Client: My target is a bacterial transferase hexapeptide domain protein: MGSIIKYKGKVPQVGKRVFIAEGACLVGDVSIGDDSSVFYNAVLRADLAEIKIGKRTNIQDNVSVHVSTGVGVNIGDEVTVGHGAVLHGCTIEDNVLVGMGAIIMDGALIMKNCIVGAGALVTAGKNFPENSLIVGSPAHIARTLTADEIKNVKIGVEHYLDAKDELLKDV

The starting minibinder is: GPRREVEETLAVVRDAAEAYLGPRRAREALAEIDRLEREVDVDSEASRERAYSGLTKIYIRAEMGM

Modelled complex:
Amino acid sequence: MGSIIKYKGKVPQVGKRVFIAEGACLVGDVSIGDDSSVFYNAVLRADLAEIKIGKRTNIQDNVSVHVSTGVGVNIGDEVTVGHGAVLHGCTIEDNVLVGMGAIIMDGALIMKNCIVGAGALVTAGKNFPENSLIVGSPAHIARTLTADEIKNVKIGVEHYLDAKDELLKDV
Amino acid sequence: GPRREVEETLAVVRDAAEAYLGPRRAREALAEIDRLEREVDVDSEASRERAYSGLTKIYIRAEMGM
């Protein structure tokens, strides 16, 4: 299991059936809901504000999640955060796919059912409405996602639920 | 408009396939993307939705290494 580190009297709170990989590091005021996963070498550092992560959410390898004073991170349910993404002081609602290497900055809001394209740069304070395909650096709305595409986002969620359950068998 | 939206979606999915898949899998994905581009009727919402379903599956699988 990865490192769970107390900071200024606050200890990360981890729900039921959560997988925390070796090399992962959780610091301070972190909460993670049931059936979520934090993969190898991801860092969740809540030293200046809180980090809240919902249920059935996967934080993939080498993801960095950090905060600013008074600007926390809130990640909803059934969110997929791709390898090497950087989430800093942002809010991500339910059923969002954050592509590999995307950067999402302070005060940004990604509403439910969005896809943030790999390598996208979501600059500070940007708000994206629900059901959006968000791409580019700096990021913009390419188009609205279809109902079928929104269902397809769950493919990654289901894959990671299966993977974390398998990994939990050997914990 | 619809034409620009289709073009941008194709570009996003091509970029993902080229960036994240090995050479053989990238060639297979790009061939399917090319097929979807040839078949889409940009003026038909139903046709665009079928194309997007196929493109999004390719995209997600490329992102997940599947």

How does it sit?

Consultant: Binder helix 1 lies against the target's strands around His140 and Arg143. Binder helix 3 runs along a target helix, from Glu149 to Tyr160, and reaches loops carrying target Leu97, Met100 and Ala118. All structures and binding effects here are predictions and may be mistaken.

Client: How would you classify the effect on binding of mutating binder Glu5 to Arg, Tyr52 to Trp and Tyr59 to Asp?

Consultant: Predicted binding decreases, and the mutant has no reliable pose. In helix 3, Tyr59 packs on target Leu97 and hydrogen-bonds to the Ala118 backbone, a reach Asp probably lacks. Arg5, in helix 1, may also repel target Arg143. The starting design remains the incumbent.

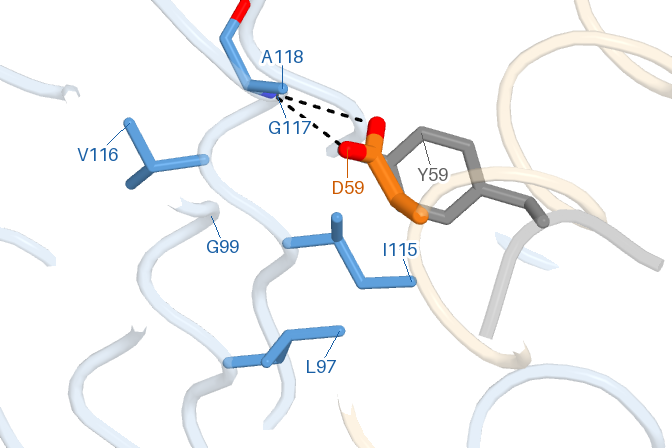
Tyr59 to Asp near target Leu97 and Ala118, with the old side chain gray, the new one orange and target residues blue. Each close-up shows one of several predicted models, with close polar atoms joined by dashes; the text follows the consensus of the predictions, so the two can differ.

Client: Is a mutant with Tyr52 to Phe and Ala62 to Gly going to bind worse?

Consultant: No, it is predicted to bind better, and becomes the incumbent. Both sit in helix 3. Phe52 packs on target Arg143 and Glu149 as Tyr does, suggesting the hydroxyl is dispensable. Position 62 only grazes target Met100 either way. The contacts don't explain the gain.

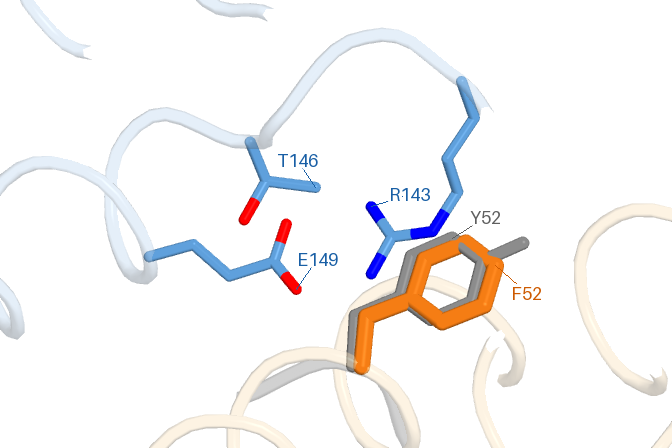
Tyr52 to Phe beside target Arg143 and Glu149.

Client: If we introduce Thr9 to Glu, Glu63 to Met and Met64 to Tyr, should we expect improvement?

Consultant: No, expect a steep decline, with no dependable pose. Thr9, in helix 1, hydrogen-bonds to target Arg143. Glu63, in helix 3, bonds to the target's Met100 backbone, which a Met side chain is poorly equipped to do.

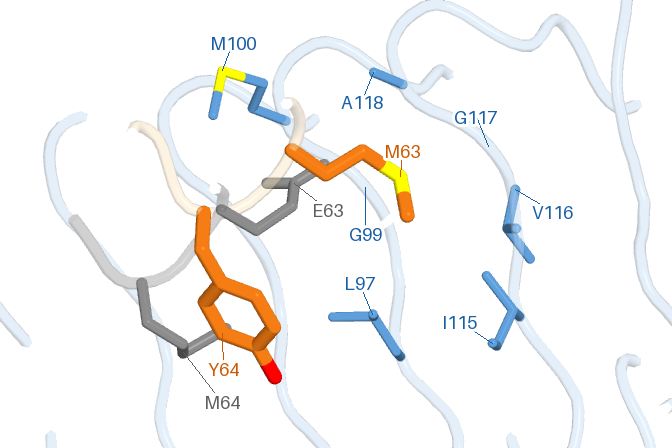
Met64 to Tyr and Glu63 to Met, with target Leu97, Gly99 and Met100.

Client: What is the expected outcome of Glu5 to Asp, Val12 to Thr and Glu63 to Ile, relative to the incumbent?

Consultant: Binding is likely much impaired, and the placement is uncertain. Ile63 has no polar group for the target's Met100 backbone, while Thr12 brings a hydroxyl to a hydrophobic contact between helix 1 and target Val135. Either could matter.

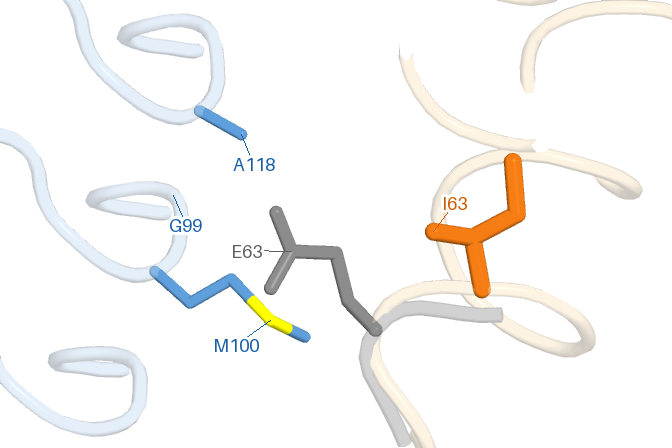
Glu63 to Ile near target Gly99 and Met100, with the mutant laid onto the incumbent's pose.

Client: Do Glu8 to Asn, Ile60 to Trp and Glu63 to Gln increase binding, decrease it or leave it unchanged?

Consultant: They decrease it sharply in the prediction, leaving no settled pose. Glu8, in helix 1, hydrogen-bonds to target His140, and Asn may fall short. Ile60, in helix 3, rests on target Asn152, where Trp may be too bulky.

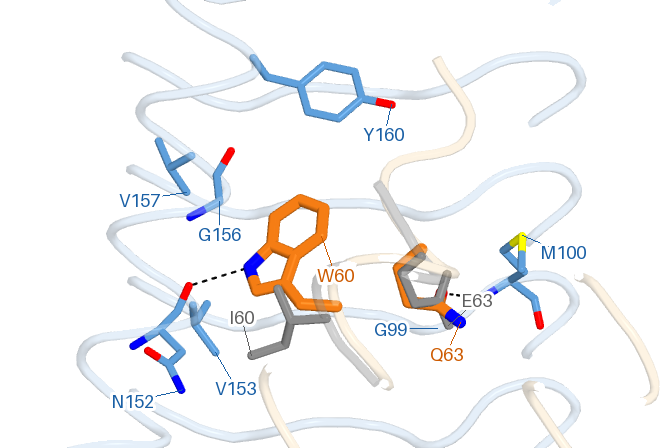
Glu63 to Gln and Ile60 to Trp, with target Met100 and Asn152.

Client: Will Val12 to Thr, Tyr20 to His and Ile60 to Tyr bind worse?

Consultant: Yes, far worse by prediction, and the pose is unresolved. Tyr20, in a binder loop, covers target Met100 and Ala118, and His offers less hydrophobic surface. Tyr60 again places a large ring where Ile meets target Asn152.

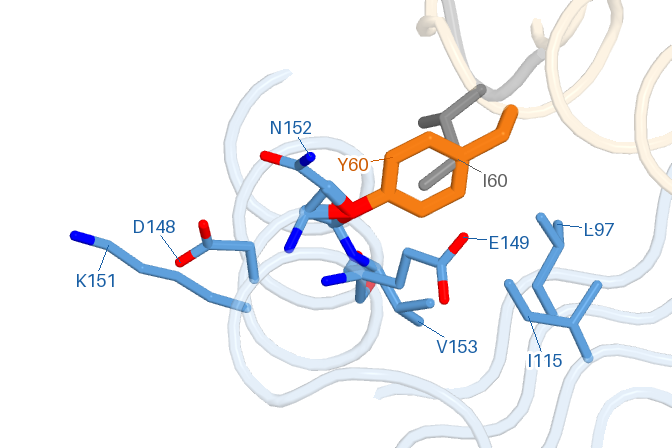
Ile60 to Tyr near target Asn152 and Val153.

Client: Should we expect Val12 to Leu, Glu49 to Tyr and Met64 to Arg to help?

Consultant: No, expect a large decline, without a trustworthy pose. In helix 3, Glu49 touches target Thr146, and Met64 lies against target Thr80, Gly156, His159 and Tyr160. That patch may accommodate a flexible, uncharged chain more readily than Arg.

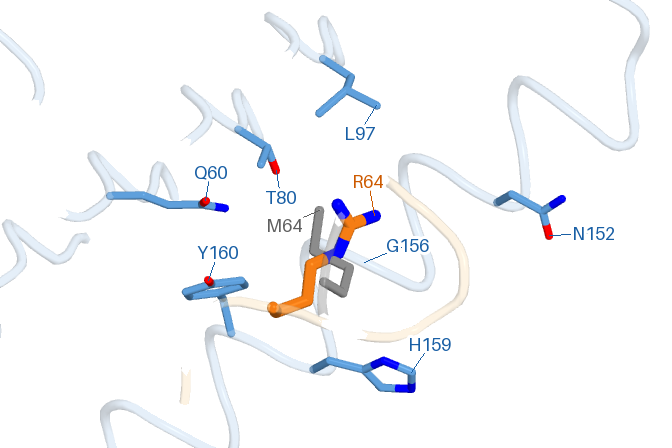
Met64 to Arg among target Thr80, Gly156, His159 and Tyr160.

Client: Where do Glu5 to Asp and Lys57 to Glu stand against the incumbent?

Consultant: Binding is likely far weaker, with no clear docking. Asp5 shortens the side chain that meets target Arg143. Lys57, in helix 3, leans on target Asn152, and reversing its charge may be costly near the target's acidic Asp148 and Glu149.

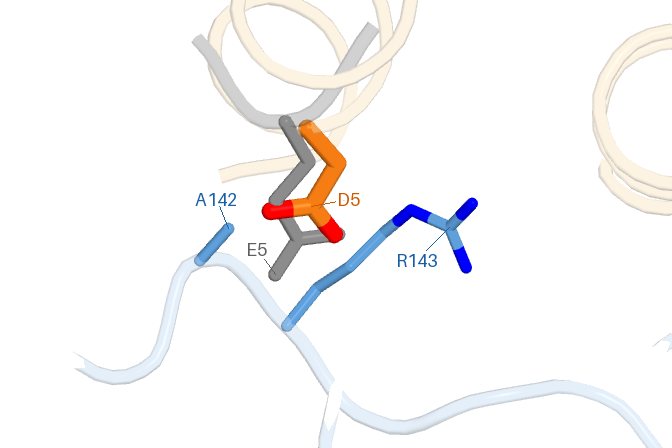
Glu5 to Asp beside target Ala142 and Arg143.

Client: Classify the effect of Glu8 to Ala, Glu49 to Asn and Glu63 to Tyr.

Consultant: Predicted binding is greatly decreased, and no pose is convincing. Ala8 cannot keep the side-chain hydrogen bond to target His140, and Tyr63 may be too long for the spot Glu occupies against target Gly99 and Met100.

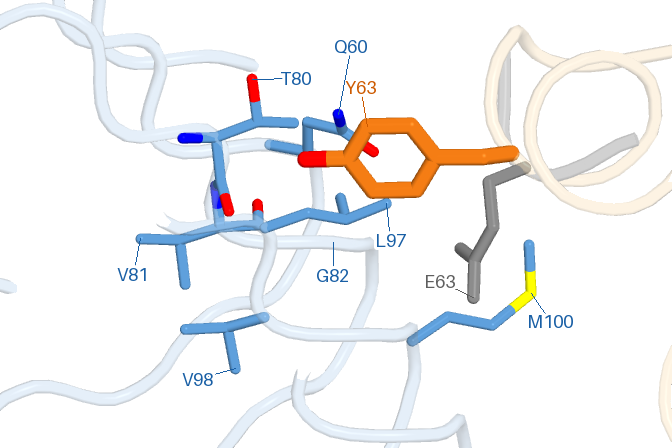
Tyr replacing Glu63 near target Leu97 and Met100, with the mutant superimposed on the incumbent's pose.

Client: Is the mutant with Ala16 to Val, Ile60 to Val and Glu63 to His going to bind worse?

Consultant: No, the prediction is better, and it becomes the incumbent. His63 keeps Glu's packing and its bond to the target's Met100 backbone, adds packing on Leu97, and bonds through its own backbone to target Gln60 and Tyr160. A compact polar ring seems to suit these loops. Val60 still meets target Asn152, and Val16, in helix 1, newly brushes target Met100 and Ala118.

Elsewhere, binder Val12 gains target Gly117, and binder Tyr59 gains target Ile115 and a bond to the Val116 backbone. Binder Tyr20 loses target Ala118, and binder Met64 loses target Tyr160. No single mutation can take the credit.

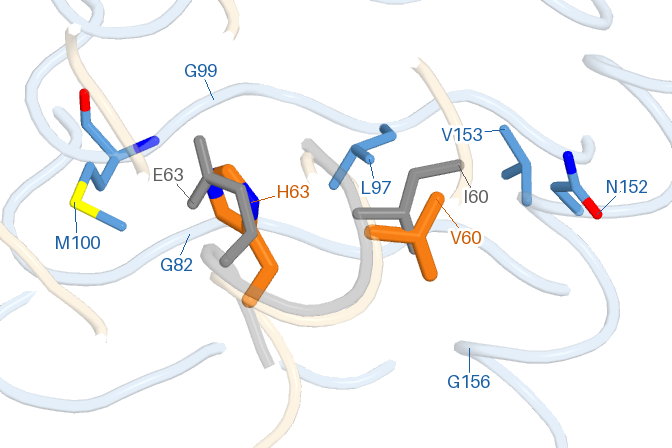
Glu63 to His and Ile60 to Val, with target Leu97, Gly99, Met100 and Asn152.

Client: If we introduce Tyr20 to Leu and Phe52 to Ser, should the binder improve?

Consultant: No, expect a severe decline and an ill-defined pose. Both remove aromatic rings, one resting on target Met100, the other on Arg143 and Glu149. Ser is probably too small to cover those long side chains.

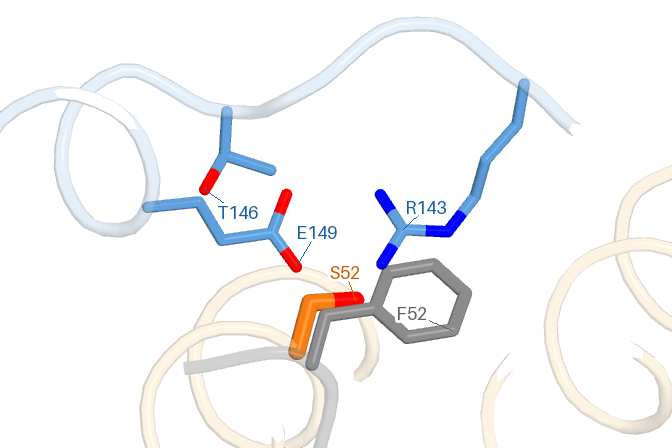
Phe52 to Ser near target Arg143 and Glu149.

Client: What outcome do you expect from Val16 to Phe, Ser53 to Glu and Val60 to Ile?

Consultant: Likely much weaker binding than the incumbent's, with no secure pose. Ile60 is tolerated in earlier designs, so I suspect the others. Phe16 may crowd target Met100 and Ala118, and Glu53, in helix 3, brings negative charge near target Asp148 and Glu149.

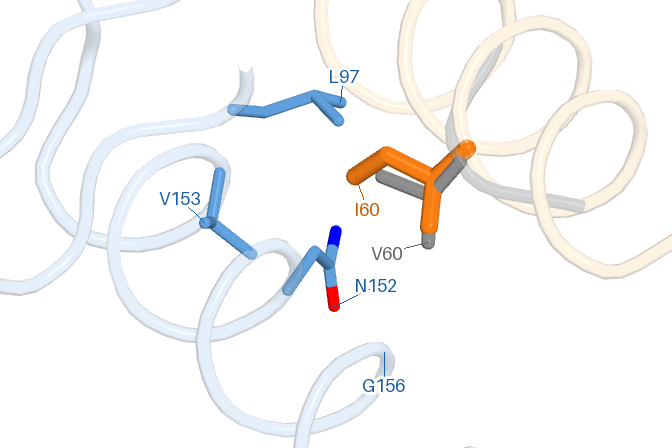
Val60 to Ile near target Asn152 and Val153.

Client: How do you classify Tyr59 to Gln with Met66 to Leu?

Consultant: As a large predicted decrease, with the placement in doubt. Met66, at the binder's tail, only skims target His159. Tyr59 seems the greater loss, since its ring packs on target Leu97 and Ile115 while it bonds to the Val116 and Ala118 backbones. Gln is unlikely to do both jobs.

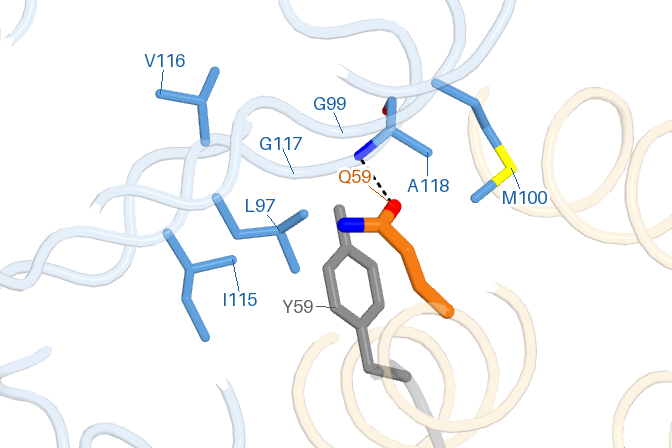
Tyr59 to Gln among target Leu97, Ile115, Val116 and Ala118.

Client: Will Glu5 to Gln and Phe52 to Asp bind worse?

Consultant: Yes, much worse in the model, which finds no firm pose. Gln5 gives up a negative charge beside target Arg143. Asp52 might attract that arginine, but it sacrifices the ring's packing and could repel target Glu149.

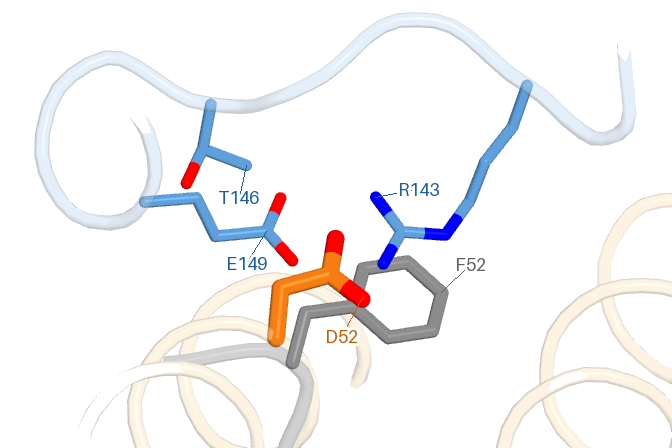
Phe52 to Asp near target Arg143 and Glu149, with the mutant laid onto the incumbent's pose.

Client: With Glu8 to Asn and Gly62 to Glu, should we expect improvement?

Consultant: No, expect a large decline. Asn8 still packs on target Ala142 but loses the hydrogen bond to His140. Glu62, like Gly, hardly reaches target Met100. The lost bond is a plausible cause, though the mutations aren't separated.

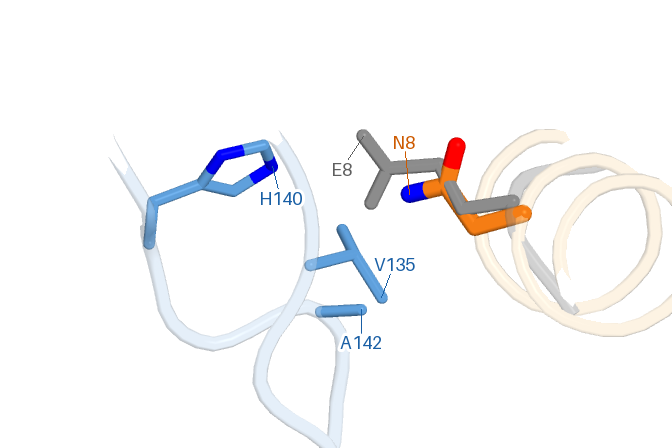
Glu8 to Asn beside target His140 and Ala142.

Client: Report the expected outcome of Thr9 to Glu and Val60 to Met.

Consultant: Binding likely falls far below the incumbent's, and the pose is indeterminate. Glu9 could pair with target Arg143 in principle, but may not reproduce Thr's hydrogen-bond geometry. Met60 may be too long against target Asn152.

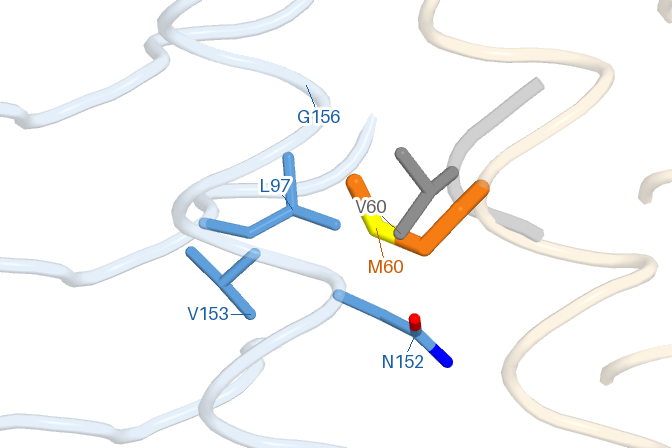
Val60 to Met near target Asn152 and Val153.

Client: Classify Glu5 to Leu, Tyr59 to Trp and His63 to Gln.

Consultant: Predicted binding is strongly decreased, with no credible pose. Leu5 offers target Arg143 no charge, Trp59 lacks the hydroxyl suited to the target's Val116 and Ala118 backbones, and Gln63 gives up the ring by target Leu97 and Met100.

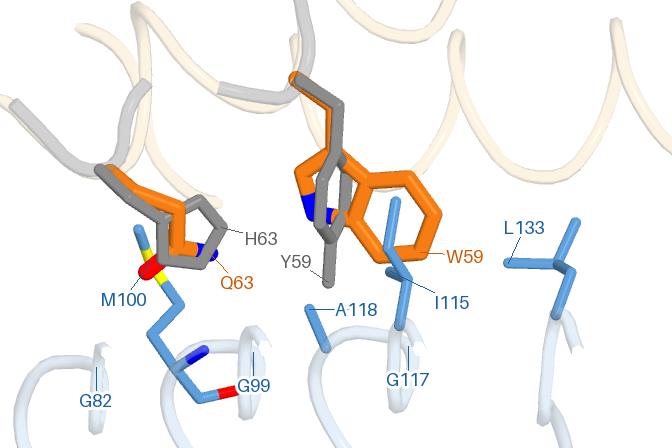
His63 to Gln and Tyr59 to Trp, with target Met100, Ile115 and Ala118.

Client: Is the mutant with Ala26 to Arg, Ser44 to Asp and Lys57 to Arg going to bind worse?

Consultant: No, it is predicted to bind better, and becomes the incumbent. Binder positions 26, in helix 2, and 44, in a loop, have no lasting target contact before or after. Arg57 keeps the positive charge but touches target Asn152 less than Lys does. These contacts leave the gain unexplained.

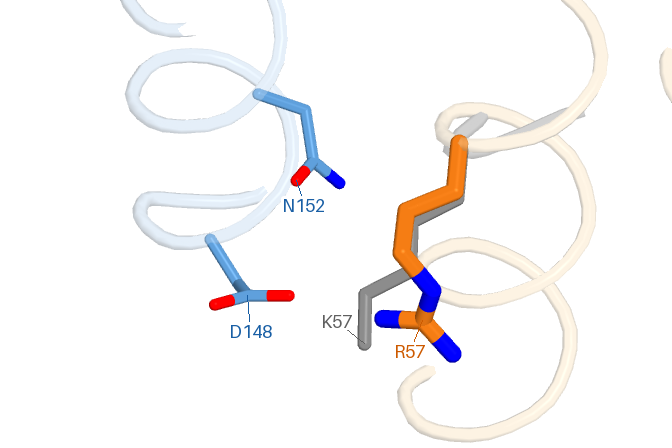
Lys57 to Arg near target Asp148 and Asn152.

Client: Which design is best overall?

Consultant: That one, with a confidently modelled interface and far better predicted binding than the start. It carries Val16, Arg26, Asp44, Phe52, Arg57, Val60, Gly62 and His63: GPRREVEETLAVVRDVAEAYLGPRRRREALAEIDRLEREVDVDDEASRERAFSGLTRIYVRGHMGM

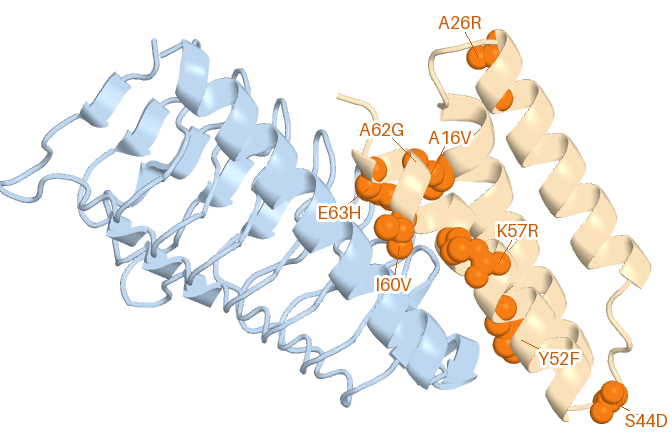
The final complex, with the target pale blue, the binder pale orange and side chains that differ from the start as orange spheres.

Client: What does this target want from a binder?

Consultant: The predictions favor rings at three helix 3 positions: Phe52 against target Arg143 and Glu149, and Tyr59 and His63 against the loops around target Leu97, where they combine packing with hydrogen bonds to the target's backbone. They also favor compact Val60 on target Asn152, Thr56 bonding to target Glu149, and Met64 on target His159. In helix 1, they favor Glu5 and Thr9 at target Arg143, Glu8 reaching target His140, and small, hydrophobic Val12.

Because the mutations come in groups, the cautions are inferences. The predictions argue against long or bulky side chains at binder position 60, small polar ones at 52, acids at 53 or 57, shortening Glu8, and replacing Tyr59.